The target was a nonstructural protein from an unclassified member of the Microviridae, or possibly one domain of that protein. The site combined helix, strand and loop, with hydrophobic side chains lying among charged and polar ones. The binder was a nanobody of 124 residues. All the structures and outcomes here came from computer prediction, and nothing was tested in the laboratory.

Target sequence: MRKIVTTIHDAKSEMYLNPVCGRTKGQAIREFQQEANNPESQLNKYPEDFTLFELGEYDDITGMMHPHKTPKPIGKALEFLTREQ

Starting nanobody: QVQLQESGGGLVQAGGSLRLSCAASEHTSGIYFLGWFRQAPGKEREFVAAISVSYDDTYYADSVKGRFTISRDNAKRTQYLQMSSLKPEDTAVYYCAARDWIFGVRKPSKWDYWGQGTQVTVSS

Backbone model:
């Protein structure tokens, strides 16, 4: 089965965080959005600085990584902020 | 690999002050939070304070807010916990910690690197 590999880019440090595997793309997006809307999180305080990226897939049958040619942006934390009516 | 070592624990009178230090063995890319936890006898390890590496934002447990101050000196790879107005209920083993992820800063299970702990005892 191929599992998505994601990371978060921090524009202030100019670095990508450790990659995460073992989730669906939908799960990764949901977790990112939940954290972006957590008032204590760095994603909520600096939502323009953090971008979720899709790096590729991991195949848990072959043990092979299947990276994209370049990291594919999914969105900045700013794009996931929930607005009250 | 990050190795953490605490110092500065000891016996202090209630109302007194104490400063804990935590040195890292080397500078580590990928560390996003530094923090302190404590564990009293018969209790679970609890969050005390944290500081973000990129932004120097600070977080405190309600029980220590206004009395404790977390800080760091990046050049020395050292974090500090300044404890003031100490109470007997602050008696515990204090652990410094480091985290390579940015979610869930208050949960002990989400922290990756731990020191050995230093005893703080506050007498009445």
């Amino acid at each position: 089965m191929r599992k998505i590999v994601t990371t978060i880019h921090d524009a202030k440090s100019e670095m990508y965080l450790n990659p995460v595997c073992g989730r669906t793309k939908g799960q990764a997006i949901r977790e990112f959005q939940q954290e972006a809307n957590n008032p204590e999180s760095q994603l909520n305080k600096y939502p323009e600085d953090f971008t979720l990226f899709e790096l590729g897939e991991y195949d848990d049958i072959t043990g092979m990584m299947h990276p994209h040619k370049t990291p594919k942006p999914i969105g900045k934390a700013l794009e996931f902020l929930t607005r009250e009516q | 690999q990050v190795q953490l070592q605490e110092s500065g624990g000891g016996l202090v009178q209630a109302g007194g002050s104490l400063r804990l230090s935590c040195a890292a063995s080397e500078h580590t890319s990928g560390i996003y939070f530094l923090g302190w936890f404590r564990q009293a006898p018969g209790k679970e390890r609890e969050f005390v304070a944290a500081i973000s590496v990129s932004y120097d934002d600070t977080y405190y447990a309600d029980s220590v807010k206004g009395r404790f101050t977390i800080s760091r000196d990046n050049a020395k790879r050292t974090q500090y916990l300044q404890m003031s107005s100490l109470k007997p209920e602050d008696t515990a083993v204090y652990y410094c910690a480091a985290r390579d992820w940015i979610f869930g800063v208050r949960k002990p299970s989400k922290w990756d690197y731990w020191g050995q702990g230093t005893q703080v005892t506050v007498s009445s």

Residues are numbered sequentially along each chain, not by an antibody scheme. On the target, I8, V20 and F50 lay in strands, and F32, E35, Q42, L43 and K45 in helices. Loops supplied K12, L17, N18, E40, Y46 and D49.

At the start, the nanobody's CDR3 set W101, I102 and F103 against the target's hydrophobic residues, while its R106 paired with target E40. CDR2 made a more polar set of contacts through S52, Y55, D57 and Y59. In CDR1, Y32 rested on target L17 and F33 on target Q42.

## Mutant 1: Y32A and D57Y

The first mutant combined Y32A in CDR1 with D57Y in CDR2, and it was predicted to bind worse than the starting design. The binder's Y32 had covered target L17. Its D57 had hydrogen-bonded to target Q42 and Y46 and formed a salt bridge with K45. Alanine offers less surface and tyrosine has no charge, so either change could have mattered. The mutant could not be placed reliably on the target.

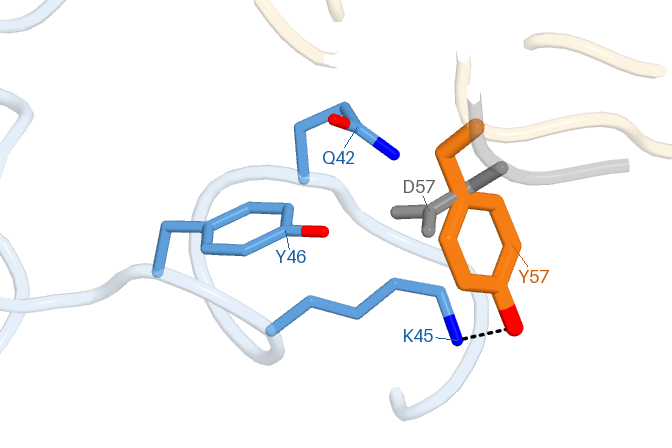
D57Y is shown beside target Q42, K45 and Y46, with the old side chain gray, the new one orange and the target's residues blue. Here and below, any dashes link polar atoms that lie close in one sampled model; some don't hold up in repeat predictions, and the text doesn't count them.

## Mutant 2: D100T and F103N

With D100T and F103N, both in CDR3, predicted affinity decreased sharply, and the binding position became uncertain. The binder's D100 had only grazed target N18, whereas F103 had nestled against target I8, E35 and L43. Trading that ring for a small polar amide seemed the likelier cause, although the pair could not separate the two effects.

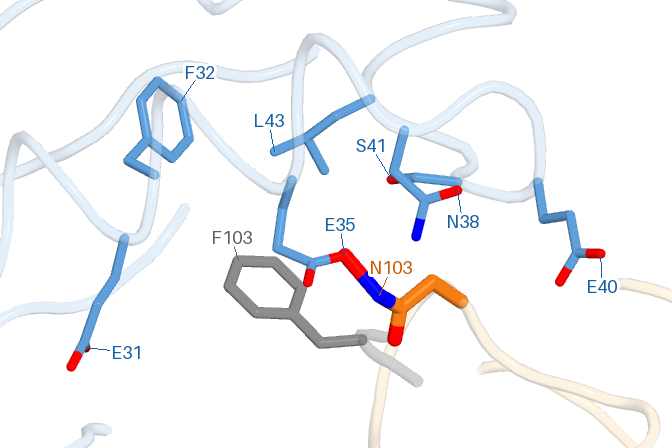
F103N is shown among target residues including E35 and L43.

## Mutant 3: Y59R

Y59R, in CDR2, was predicted to be harmful. The tyrosine had lain against target E40 and hydrogen-bonded to its backbone, as well as to target Q42 and K45. Arginine might suit the glutamate, but it would also bring a positive charge near the lysine. With no dependable model of this complex, that explanation remained a guess.

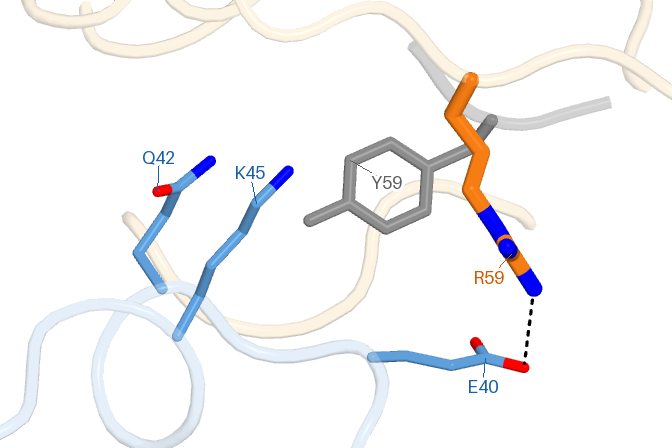
Y59R is shown with target E40, Q42 and K45.

## Mutant 4: G104D

G104D, in CDR3, made the modelled interaction stronger, and it was carried forward into the best design so far. The contacts did not explain why. The glycine had just brushed target E35, and the aspartate put a like charge near it, while the binder's S52 lost its hydrogen bond to target Q42. Replacing a flexible glycine may have steadied the loop.

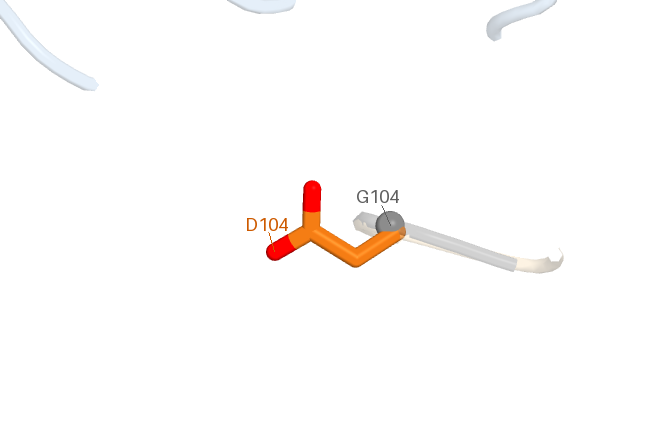
G104D is shown with no target residue close enough to be drawn.

## Mutant 5: I102V

Shortening a CDR3 side chain through I102V gave a mutant that scored below the best design so far. Isoleucine had reached target L17, L43 and F50, while valine reached only L17. The two differ by a single carbon, which suggested that this hydrophobic patch needed the extra length to be filled.

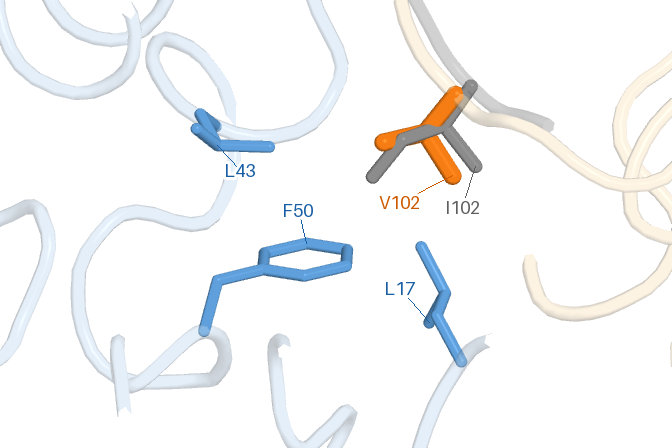
I102V is shown with target L17, L43 and F50.

## Mutant 6: F33L and Y59S

F33L in CDR1 and Y59S in CDR2 together lowered predicted affinity. The binder's F33 had leaned on target Q42, and its Y59 had engaged target E40, Q42 and K45. Neither smaller replacement kept a stable contact. Elsewhere, binder S52 met target Q42 again and binder S54 hydrogen-bonded to target D10, but this apparently did not make up for losing both rings.

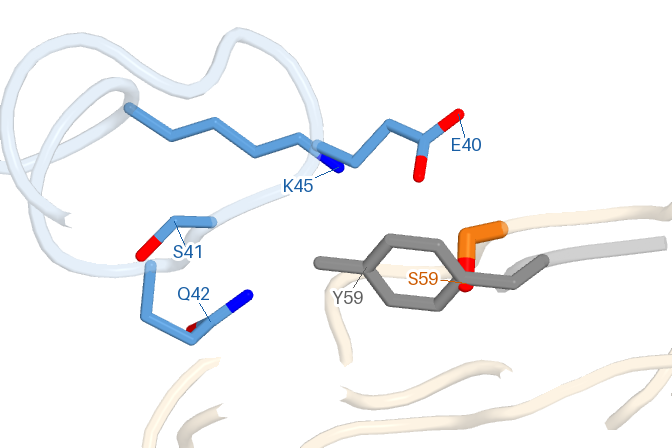
Y59S is shown with target E40, S41, Q42 and K45.

## Mutant 7: S52R

The CDR2 mutant S52R was predicted to bind far worse, and no trustworthy arrangement of the complex emerged. In the best design so far, the serine made only light contact with target Q42, so there was little to lose directly. More probably, the long, charged arginine could not be accommodated where a small residue had sat.

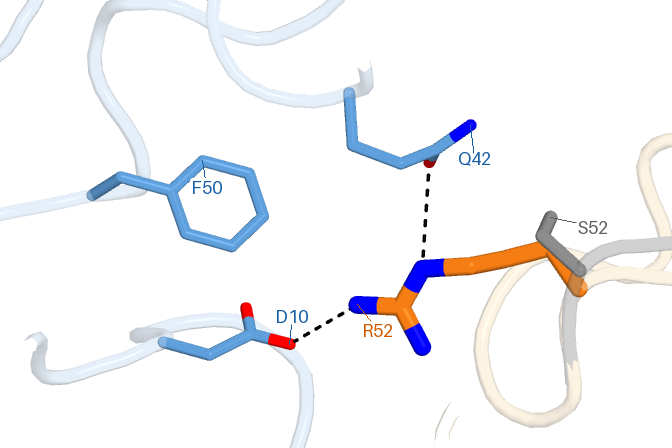
S52R is shown with target D10, Q42 and F50.

## Mutant 8: Y55G

Y55G, also in CDR2, made the modelled interaction much weaker. The tyrosine had stretched across target K12, Q42, Y46 and F50 and hydrogen-bonded to D49. Glycine has no side chain to do any of this, and the nanobody no longer had a well-defined placement. The position appeared to need a substantial side chain.

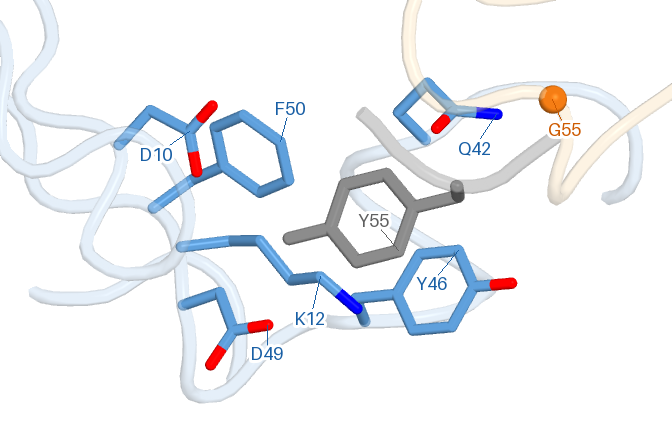
Y55G is shown with the mutant laid onto the earlier design's pose, beside target D10, K12, Q42, Y46, D49 and F50.

## Mutant 9: Y59F and D100L

Pairing Y59F in CDR2 with D100L in CDR3 was predicted to be harmful. Without the tyrosine's hydroxyl, F59 made no hydrogen bonds and only skimmed target E40, Q42 and K45. The binder's D100 had by now formed a hydrogen bond to target N18, which leucine could not keep. Contacts gained elsewhere, with target I8, D10 and Q42, did not compensate, and neither change could be blamed alone.

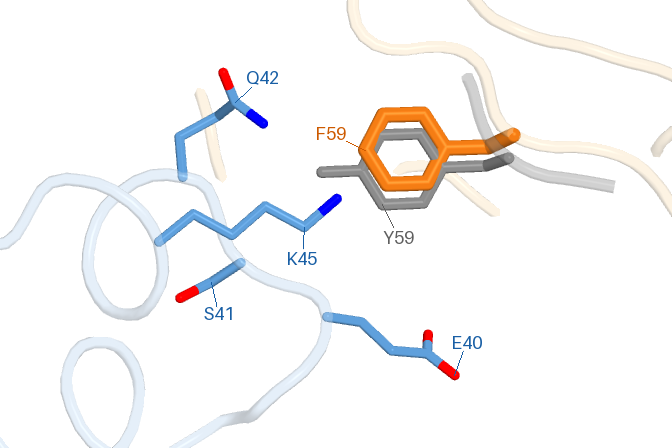
Y59F is shown with target E40, S41, Q42 and K45.

## Mutant 10: Y59R and F103S

Y59R returned alongside F103S, and the pair scored below the best design so far. Of the tyrosine's contacts, R59 kept only the hydrogen bond to the backbone of target E40. S103 hydrogen-bonded to target E35 and touched S41, but gave up I8 and L43. Binder I102 gained a backbone hydrogen bond with target Q42 while leaving F50, and binder R106 lost its salt bridge to target E40. The new polar contacts seemed a poor exchange.

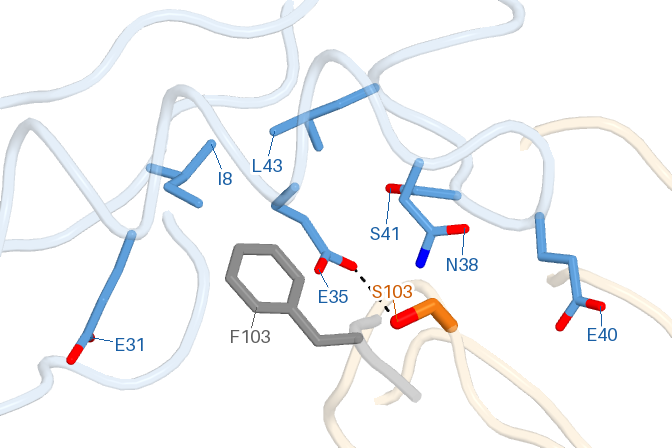
F103S is shown among target residues including I8, E35, S41 and L43.

## Mutant 11: F103T

With F103T alone, predicted affinity decreased steeply, and the complex could not be modelled with confidence. This isolated a position previously changed only in pairs. Threonine is small and partly polar, and it probably could not cover target I8, E35 and L43 as the ring had. That reading also fitted the mutants carrying asparagine or serine here.

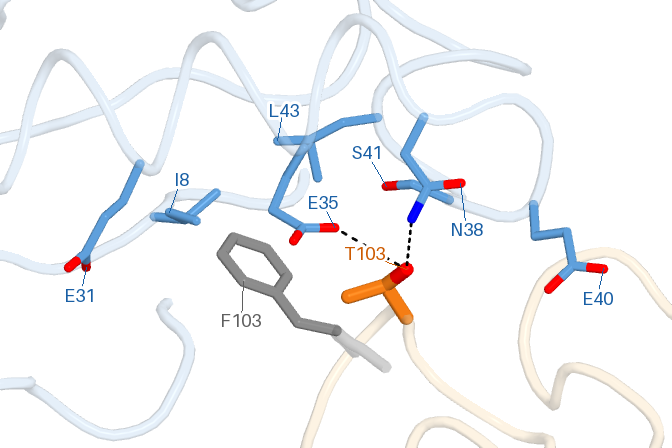
F103T is shown among target residues including I8, E35 and L43.

## Mutant 12: Y32Q and Y55R

The mutant with Y32Q in CDR1 and Y55R in CDR2 was predicted to bind better, and both changes were kept. Q32 still rested on target L17. R55 retained the tyrosine's contacts with target K12, Y46 and F50, though not Q42, and formed salt bridges with D10 and D49. Arginine's long stem and charged tip plausibly suited this mixed surface, but neither change was tried alone. CDR3 also gained contacts with target I8, N18 and F32.

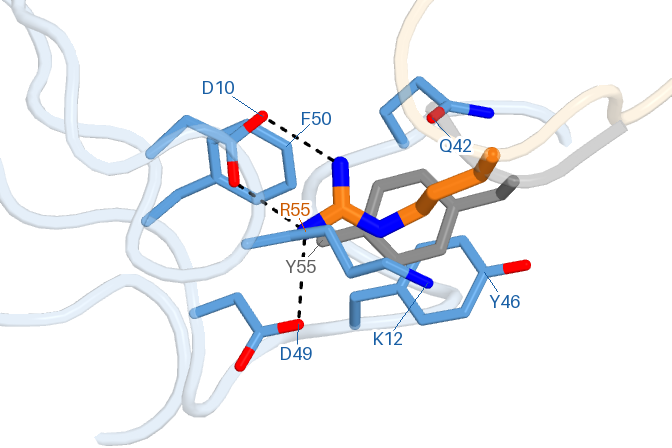
Y55R is shown with target D10, K12, Q42, Y46, D49 and F50.

## Mutant 13: I102V

I102V was tried again on this new background, and the modelled interaction became far weaker. As before, valine held on to target L17 but let go of L43 and F50. The new salt bridges in CDR2 evidently could not stand in for hydrophobic contact in CDR3.

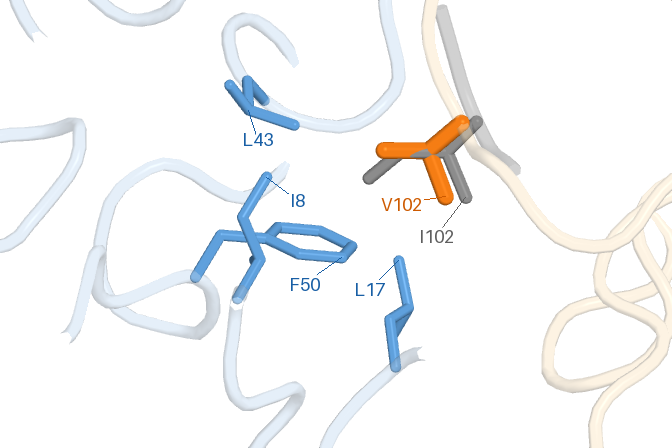
I102V is shown with target I8, L17, L43 and F50.

## Mutant 14: G30S

G30S, in CDR1, was predicted to be harmless but brought no clear gain, and it was not kept. The glycine had made no lasting contact, and the serine only brushed target N18, while binder D100 stopped resting against that same residue. Position 30 seemed to lie at the fringe of the interface.

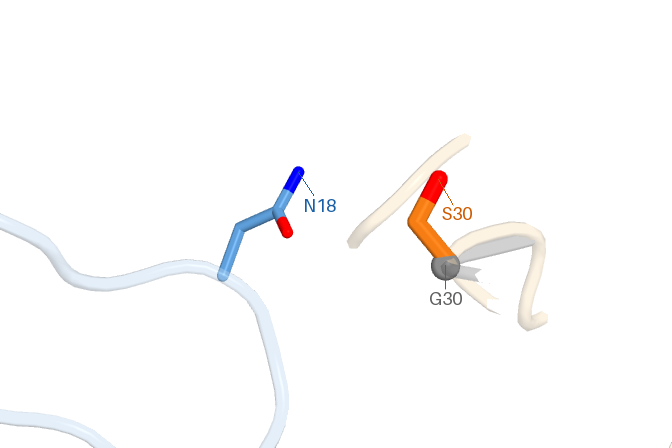
G30S is shown with target N18.

## Mutant 15: S54I

S54I, in CDR2, was predicted to be helpful and joined the best design so far. The serine had hydrogen-bonded to target D10, whereas isoleucine lay against target K12 and S13. Lysine has a long hydrocarbon stem, and covering it may have been worth more than the hydrogen bond, especially as binder R55 already engaged D10. The gain came despite binder D100 fitting less closely against target N18.

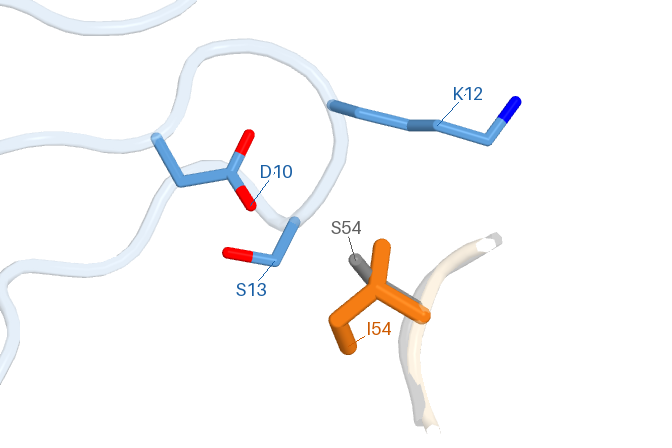
S54I is shown with target D10, K12 and S13.

## Mutant 16: D57E and Y59H

Two CDR2 changes, D57E and Y59H, together decreased predicted affinity. The longer E57 lay along target K45 and formed a salt bridge with it, but lost the aspartate's hydrogen bonds to target Q42 and Y46. H59 made only faint contact with target E40 and K45. Binder F103 gained contact with target E31, yet the losses seemed to dominate, and they could not be assigned to one change.

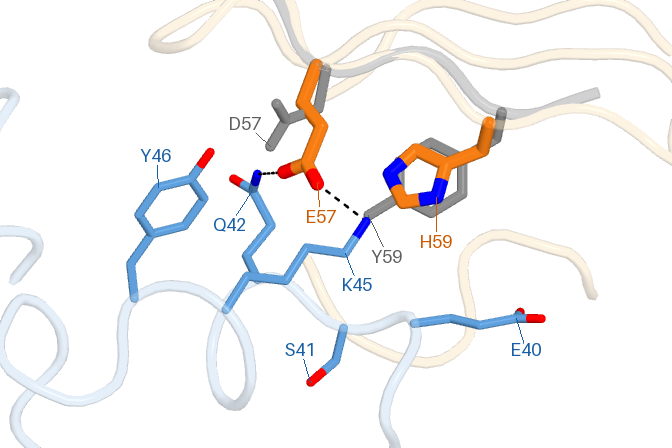
D57E and Y59H are shown with target E40, S41, Q42, K45 and Y46.

## Mutant 17: I102V

Tried once more, I102V scored below the best design so far. Here isoleucine touched target L17 and F50, and valine again kept only L17. A new contact between binder F103 and target E31 did not offset this. Losing F50 was common to every valine mutant, which pointed to reach as the quality that mattered.

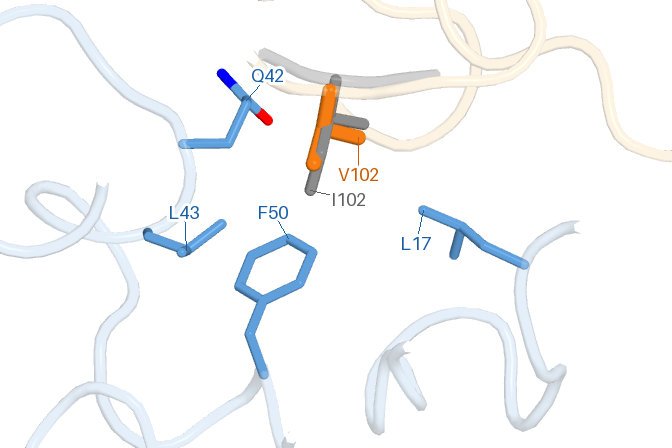
I102V is shown with target L17, Q42, L43 and F50.

## Mutant 18: Y59L

Y59L left predicted affinity about the same, and the tyrosine was retained. Leucine made none of the hydrogen bonds to target E40, Q42 and K45, but it still sat snugly against E40. The arginine, serine, phenylalanine and histidine mutants had all lacked that close fit. Though most carried a second change, this suggested that covering E40 counted for more than the hydrogen bonds.

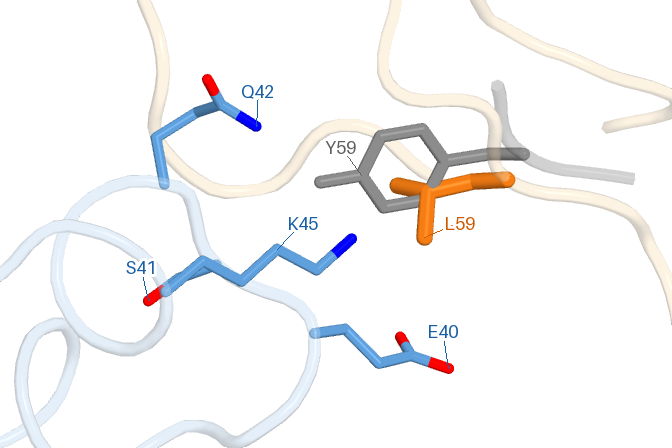
Y59L is shown with target E40, S41, Q42 and K45.

## The overall best design

The best design overall was mutant 15, carrying Y32Q, S54I, Y55R and G104D. It was predicted to bind far better than the starting nanobody, and its interface was modelled with confidence.

Final nanobody: QVQLQESGGGLVQAGGSLRLSCAASEHTSGIQFLGWFRQAPGKEREFVAAISVIRDDTYYADSVKGRFTISRDNAKRTQYLQMSSLKPEDTAVYYCAARDWIFDVRKPSKWDYWGQGTQVTVSS

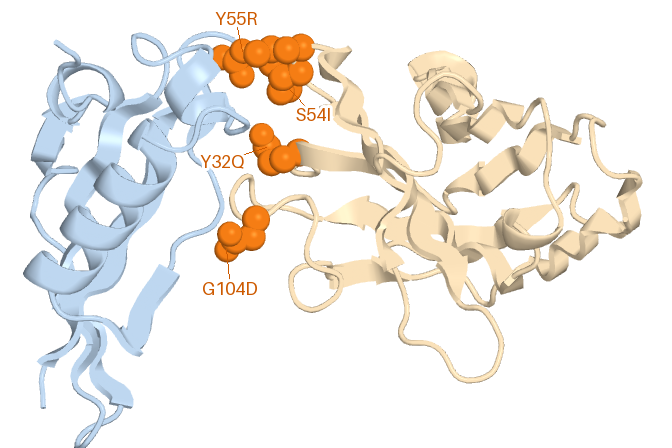
The whole final complex is shown with the target pale blue, the binder pale orange and the side chains that differ from the start as orange spheres.

## What the target wanted

The predictions favored large hydrophobic side chains in CDR3. The binder's F103 covered target I8, F32, E35 and L43, and its I102 spanned target L17 and F50. W101 lay over target I8, L17 and V20, and R106 paired with target E40, though neither was varied. Aspartate was preferred to glycine at binder position 104, for reasons the contacts left open.

In CDR2, they favored isoleucine at 54 against target K12 and S13, and a long side chain at 55. The best design had arginine there, reaching target D10 and D49, although it arrived together with Q32. Aspartate at 57 bonded to target Q42 and Y46 and was changed only in pairs. Position 59 did best with tyrosine or leucine lying against target E40.

The changes to avoid, according to the predictions, were small polar residues at binder position 103, valine at 102, glycine at 55, and arginine at 52 or 59. Across the site, they favored side chains that kept the target's surface closely covered, with charge pairing added where it preserved that fit.